# Mutating an antibody Fv against a bacterial anti-sigma factor antagonist

The antibody covered a surface of helices and loops on a bacterial anti-sigma factor antagonist, where hydrophobic side chains lay beside charged ones. All complex structures and binding effects described here were computed, not measured.

Target: MSKFKIIQISQQNDVAILTLQERRIYMNKSEQLREELTHFLHRGDKKIVVDLSKVNVMNSAGLGALIALQNEVDKRKGQLIIAGLQPLMQEIFDRMRLEQLFKIEKDVPAALRALQA

Starting Fv: VH: QVQLVQSGAEVKKPGASVKVSCKASGYTFTGYRMHWVRQAPGQGLEWMGETSTFSGIATYNEKFKGKATMTRDTSTSTAYMELSSLRSEDTAVYYCTILISGAGLRAYWGQGTLVTVSS VL: DIVMTQTPLSLSVTPGQPASISCRSSQSLLNEFGFNMLEWYLQKPGQSPKLLIYKASNRASGVPDRFSGSGSGTGFTLKISRVEAEDVGVYYCFQQLQLPATFGGGTKLEIK

Computed backbone of the complex, before any changes:
């Protein structure tokens, strides 16, 4: 079985696209997300899009996993873009002012264009 | 390229109103708050307030509550700031800015709009 | 309100020499994720401000490596290892961790 259950990894040119498959990320799913992202980082990708278009809501532990990913990408001087926020996730990001920590695009095509600039 | 393009300079008499526009391009407009910063002649930078471009909710520096009204139009990717009951001390350059560009990108600022209030 | 106090108010520096600017906040600028949410801006004469440093120590895109930021909590420093003529302007520290967001009073850098 695949060692990635929450994320699905695809590739376009030099960009890794991580699509989160769970509608709700909290409790055990948050821990599993952090574990899978840690494993993904071993690949060494420097251009990453996290596709959240299927995610309805995420708790603080799940957000913490994404922030940890951003920190590791920064250390390798890479780029990470969050794409496809659903309305509740947009509200969470807005309330927590996460646009200060993440680059955000409407969808994956927009994120890919932003990485080519 | 990310751009914030502001409306042109205004000369107003005391008591009038002015509405400054800030047209955004090159990024996802609803993903970042729009902030307004003023700089009086020879003075430093002063934060006036912000608008969530997602929700449209504005949060004001208390000093400018009742003076400034900050809005946005997502269909045109444009933010607005209206100043009412202008006085000579409102003479300043007014900037729109997204202040922070997530993930270490450069912050982007409008070119500034000079509003002159002369009696 | 978080008060941001910059020192010195002005600097006159010979080209090639280092410069150091301090910013002290009246409250800690650490956010809940452990980041120091302190920014440095440079406003060159006649221009809009430009971001130099974010999260206290990270250079913004396109900023030369002669600029560095350090500090944590309430005390922060911007250093220019070798001042060049293009570095002239007013430097501001800034926080938006707590509203109202606030700038420091500014430090004017001039070439001697």

HC and LC mark the antibody's heavy and light chains, each numbered sequentially, and residues without a chain label belong to the target. Each mutant was compared with the parent sequence, the best design up to that point.

## HC Y32W

The HC Y32W variant was predicted to bind less strongly and was set aside. In CDR-H1, HC Tyr32 had rested against Glu99 and hydrogen-bonded to the Ile104 backbone. Tryptophan touched both residues but lost that bond, suggesting that the tyrosine hydroxyl mattered more than a larger ring.

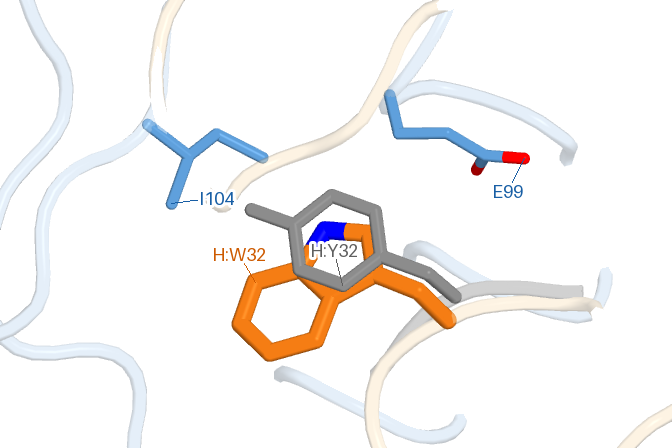
HC Y32W near Glu99 and Ile104, with the old binder overlaid on the new pose, the old side chain gray, the new one orange and target residues blue. Throughout, dashed lines are the polar contacts of just the one model drawn; some don't hold up in repeat predictions, and the text doesn't count them.

## HC G31K

The HC G31K change was predicted to decrease affinity and was dropped. Glycine had only grazed Glu99 and Ile104, whereas lysine hydrogen-bonded to Gln90 and lay against Ile104. LC Phe35 lost contact with Leu101, but the contacts did not clearly explain the decline.

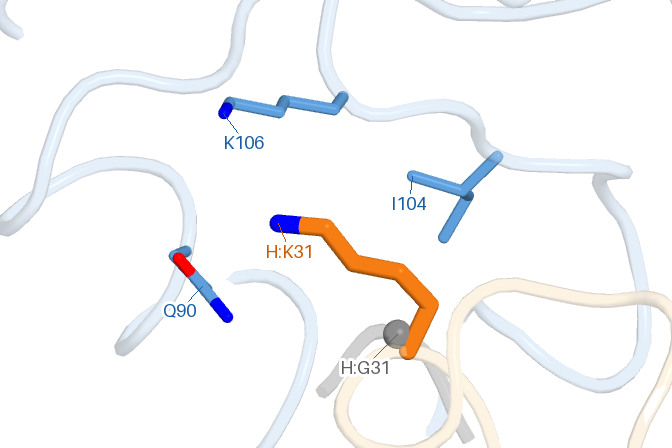
HC G31K with Gln90, Ile104 and Lys106.

## HC T53P

Variant HC T53P gave a predicted affinity gain and became the parent sequence. The CDR-H2 threonine had made no consistent contact, while proline nestled against Asp94 and Glu99. Next door, HC Phe54 exchanged Glu91 and Asp94 for Leu85. Proline restricts the backbone, so it may have steadied the loop as well as adding contact.

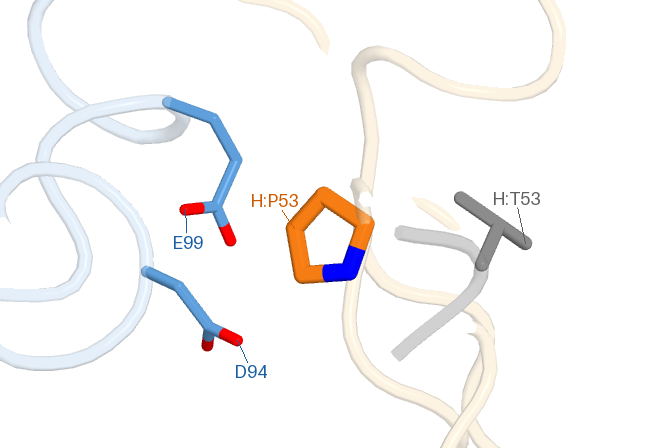
HC T53P with Asp94 and Glu99.

## HC F54Y

The HC F54Y variant was expected to bind about as strongly, so phenylalanine stayed. The original ring had touched Leu85 and Gln90, and tyrosine kept only Gln90. Its hydroxyl found no hydrogen-bond partner and apparently offered no advantage.

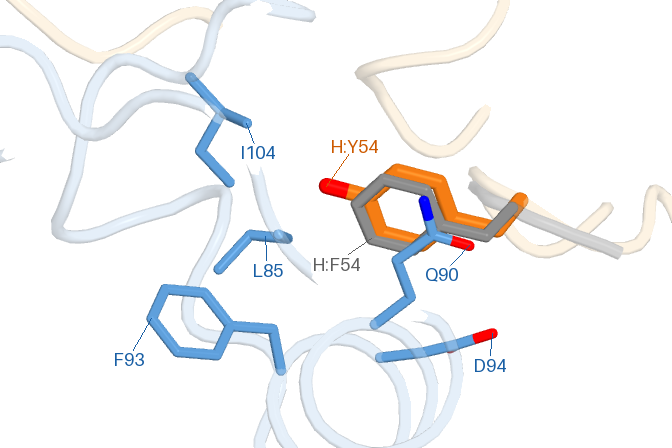
HC F54Y amid Leu85, Gln90, Phe93, Asp94 and Ile104.

## LC F35K

In CDR-L1, the LC F35K change lowered predicted affinity and was rejected. Phenylalanine had lain against Ile67 and Leu101, and lysine gave up both for a hydrogen bond to Asn71. One polar bond was probably poor compensation for uncovering two hydrophobic side chains.

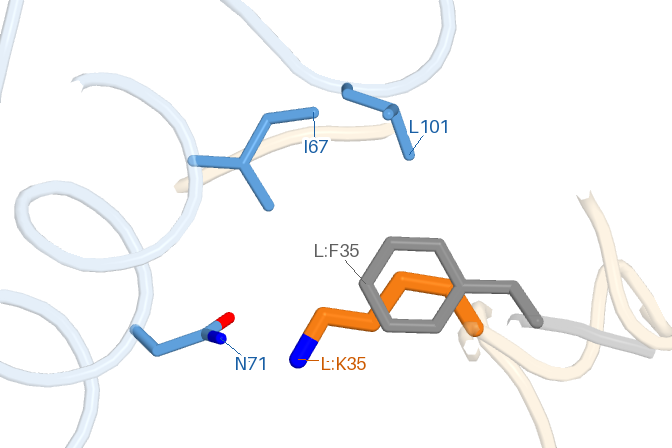
LC F35K with Ile67, Asn71 and Leu101.

## HC T28I

Variant HC T28I showed a predicted affinity loss and was discarded. The CDR-H1 threonine had hydrogen-bonded to Glu105. Isoleucine, which has no hydroxyl, simply leaned on Glu105 and Lys106, and this packing apparently did not repay the lost bond.

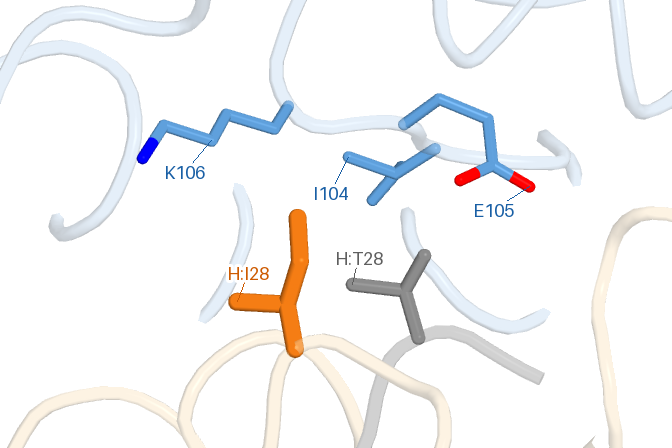
HC T28I beside Ile104, Glu105 and Lys106.

## HC S101P

The HC S101P variant was predicted to bind more strongly and became the parent sequence. In CDR-H3, serine had hydrogen-bonded to the Leu101 backbone and touched Phe102. Proline surrendered the bond but fitted along Gln100, Leu101, Phe102 and Lys103. This broader contact, perhaps with a stiffer loop, seemed to outweigh the cost. Elsewhere, LC Glu32 gained a hydrogen bond to Ser60, and HC Thr28 lost its bond to Glu105.

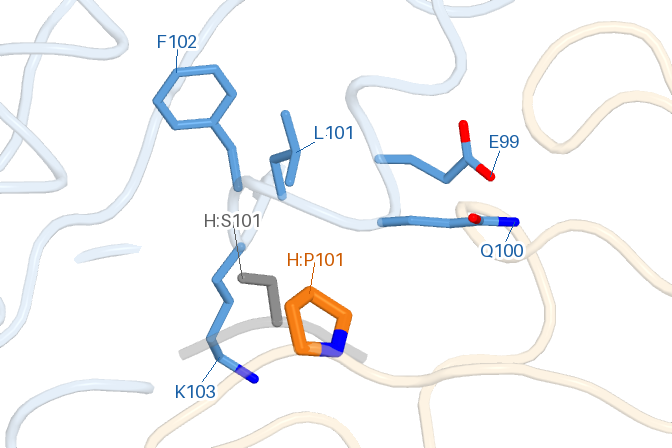
HC S101P along the stretch from Glu99 to Lys103.

## LC F33W

The LC F33W change left predicted affinity essentially unaltered and was not kept. The CDR-L1 phenylalanine had covered Leu63, Gly64, Ile67 and Met96, and tryptophan merely swapped Gly64 for Leu98. This hydrophobic patch seemed to accept either ring.

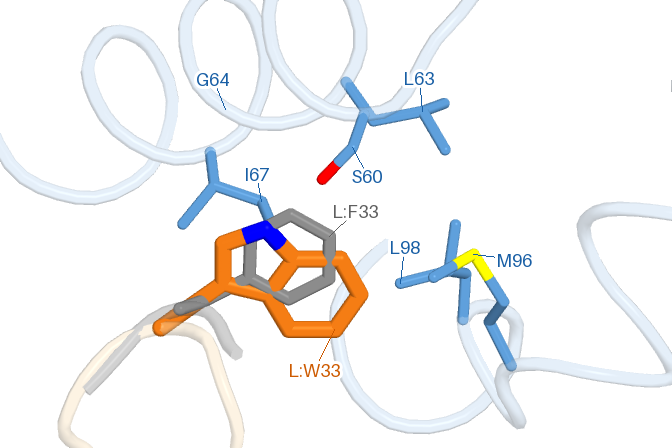
LC F33W near Leu63, Gly64, Ile67, Met96 and Leu98.

## HC R33Y

Variant HC R33Y suffered a large predicted affinity loss, so arginine stayed. From CDR-H1, HC Arg33 had formed salt bridges with Asp94 and Glu99 and a hydrogen bond to the Asp94 backbone. Tyrosine still hydrogen-bonded to Asp94 and touched Arg97 and Glu99, but could form neither salt bridge. The acidic pair apparently needed a positive partner, even with Arg97 close by.

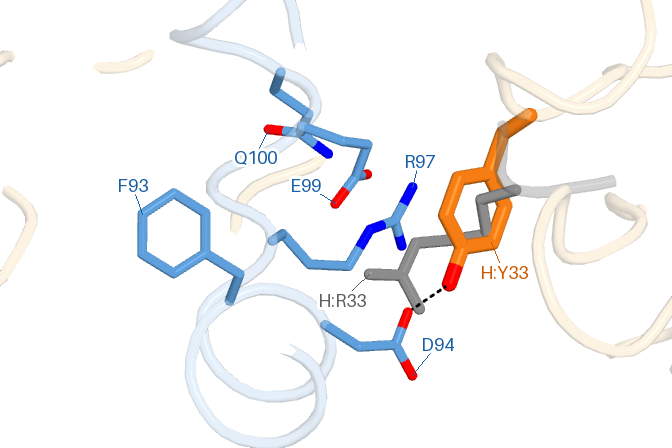
HC R33Y with Asp94, Arg97 and Glu99.

## HC S52Y and LC F33Y

The HC S52Y and LC F33Y double mutant was predicted to bind far less strongly and was abandoned. In CDR-H2, HC Tyr52 pressed against Asp94 without the hydrogen bond that serine had made. LC Tyr33 kept Ile67 but traded Leu63, Gly64 and Met96 for Leu98 and Leu101. The antibody also shifted on the target. Crowding near Asp94 was a plausible cause, although neither mutation was tested alone.

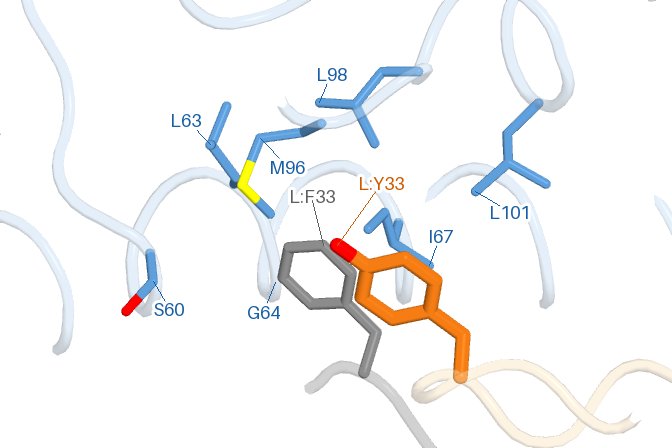
LC F33Y near Leu63, Ile67, Met96, Leu98 and Leu101.

## HC R33S and LC F33N

Together, the HC R33S and LC F33N changes sharply decreased predicted affinity, and both were dropped. HC Ser33 made no lasting contact where arginine had bridged Asp94 and Glu99. The antibody adopted a different pose, with LC Asn33 off the hydrophobic patch, touching Lys103 and hydrogen-bonding to Gln79 and the Leu80 backbone. Removing a charged and a hydrophobic anchor at once probably undid the original fit.

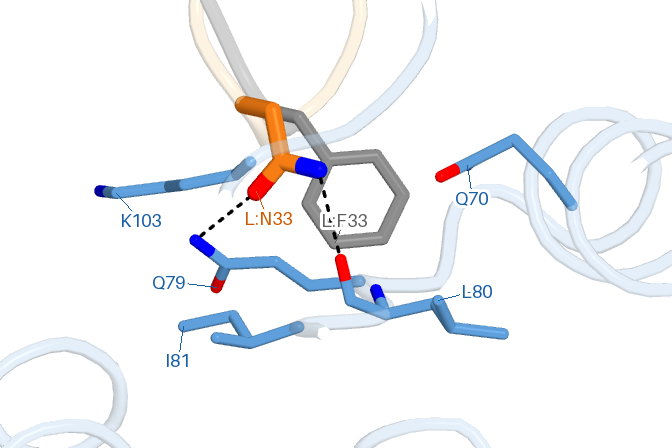
LC F33N near Gln79, Leu80 and Lys103, with the old binder overlaid on the new pose.

## LC L99F

Variant LC L99F came out at roughly predicted parity, and leucine was retained. This CDR-L3 residue had only brushed Arg97, and phenylalanine made no stable contact. The position seemed too peripheral for extra bulk to help.

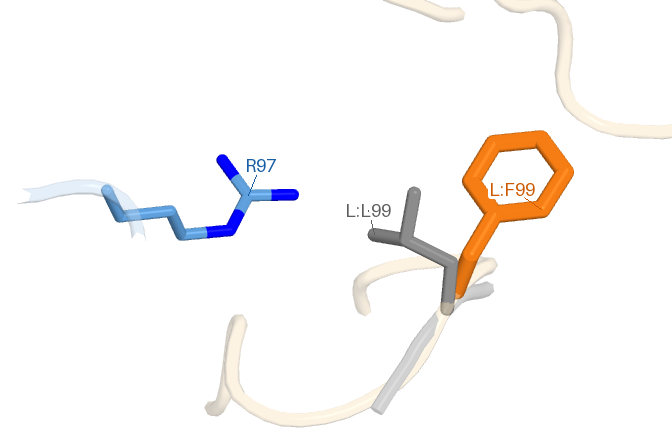
LC L99F with Arg97.

## HC T28Y and HC A103P

The HC T28Y and HC A103P double mutant was expected to bind more strongly and became the parent sequence. HC Thr28 had by now no persistent contact, whereas tyrosine stretched across Ile104, Glu105 and Lys106. Unlike the earlier isoleucine, it reached Ile104 and had no hydrogen bond to displace. HC Tyr32 also regained its bond to the Ile104 backbone.

Neither alanine nor proline at HC 103 consistently touched the target, though proline may have shaped CDR-H3. The gain could not be assigned to either mutation alone.

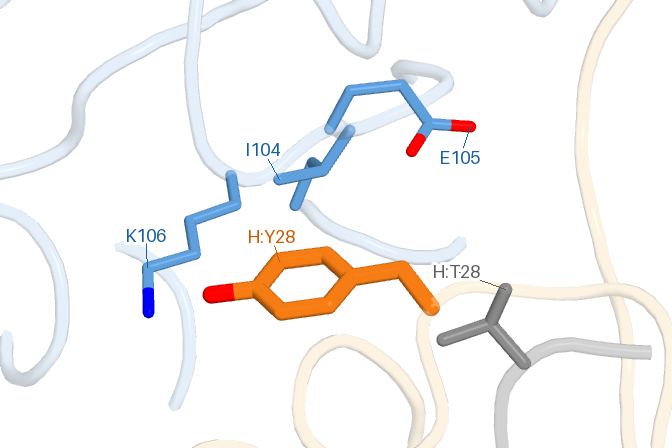
HC T28Y with Ile104, Glu105 and Lys106.

## HC S52N and HC P101Q

Combined, the HC S52N and HC P101Q changes greatly decreased predicted affinity and were rejected. HC Asn52 preserved the serine's hydrogen bond to Asp94. HC Gln101, however, only skimmed Glu99 and Gln100, where proline had lined the whole stretch from Glu99 to Lys103. That lost packing was the likelier cause, although the pairing left it unproven.

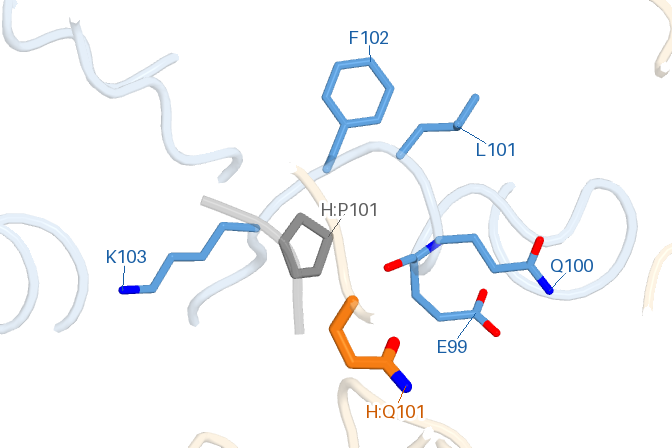
HC P101Q beside the stretch from Glu99 to Lys103.

## LC K55L

Variant LC K55L showed little change in predicted affinity and was not adopted. The CDR-L2 lysine had formed a salt bridge with Asp74 in the starting design, but in this parent it only grazed Leu101, as did leucine. Its charge therefore seemed dispensable.

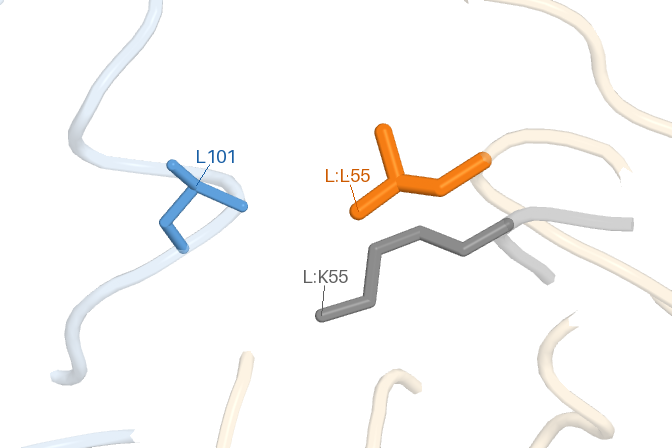
LC K55L with Leu101.

## The final design

The best design carried HC T28Y, T53P, S101P and A103P, with the LC unchanged. Its interface was modelled with confidence, and it was predicted to bind far more strongly than the starting Fv.

Final Fv: VH: QVQLVQSGAEVKKPGASVKVSCKASGYYFTGYRMHWVRQAPGQGLEWMGETSPFSGIATYNEKFKGKATMTRDTSTSTAYMELSSLRSEDTAVYYCTILIPGPGLRAYWGQGTLVTVSS VL: DIVMTQTPLSLSVTPGQPASISCRSSQSLLNEFGFNMLEWYLQKPGQSPKLLIYKASNRASGVPDRFSGSGSGTGFTLKISRVEAEDVGVYYCFQQLQLPATFGGGTKLEIK

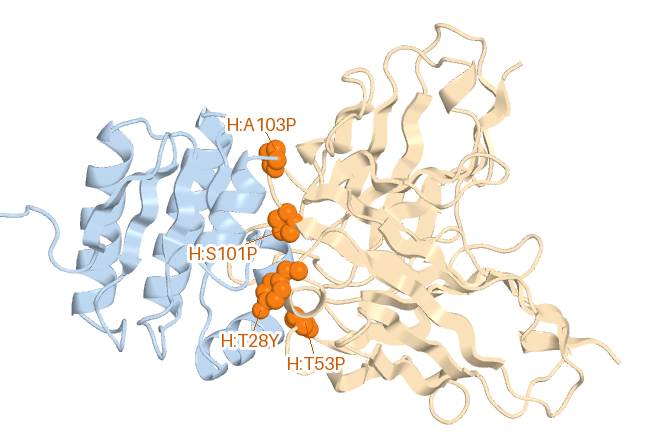
The final complex, with the target pale blue, the binder pale orange and the side chains that differ from the start as orange spheres.

## What this target wanted from a binder

At the charged patch, the predictions favored complementary partners: HC Arg33 for Asp94 and Glu99, HC Glu50 opposite Arg97, and a small hydrogen-bonding residue at HC 52. They favored proline at HC 53 and HC 101 for close packing, and tyrosine at HC 32 for its bond to the Ile104 backbone. HC Tyr28, covering Ile104 to Lys106, was supported only together with HC Pro103. Aromatic rings suited HC 54, beside Leu85 and Gln90, and LC 33 and LC 35, over Ile67, Met96 and Leu101.

The predictions argued against removing the HC 33 charge, placing lysine at HC 31 or LC 35, or trading a hydrogen bond for modest packing. Larger rings at HC 54 or LC 33, and hydrophobic swaps at the peripheral LC 55 and LC 99, brought no clear predicted benefit.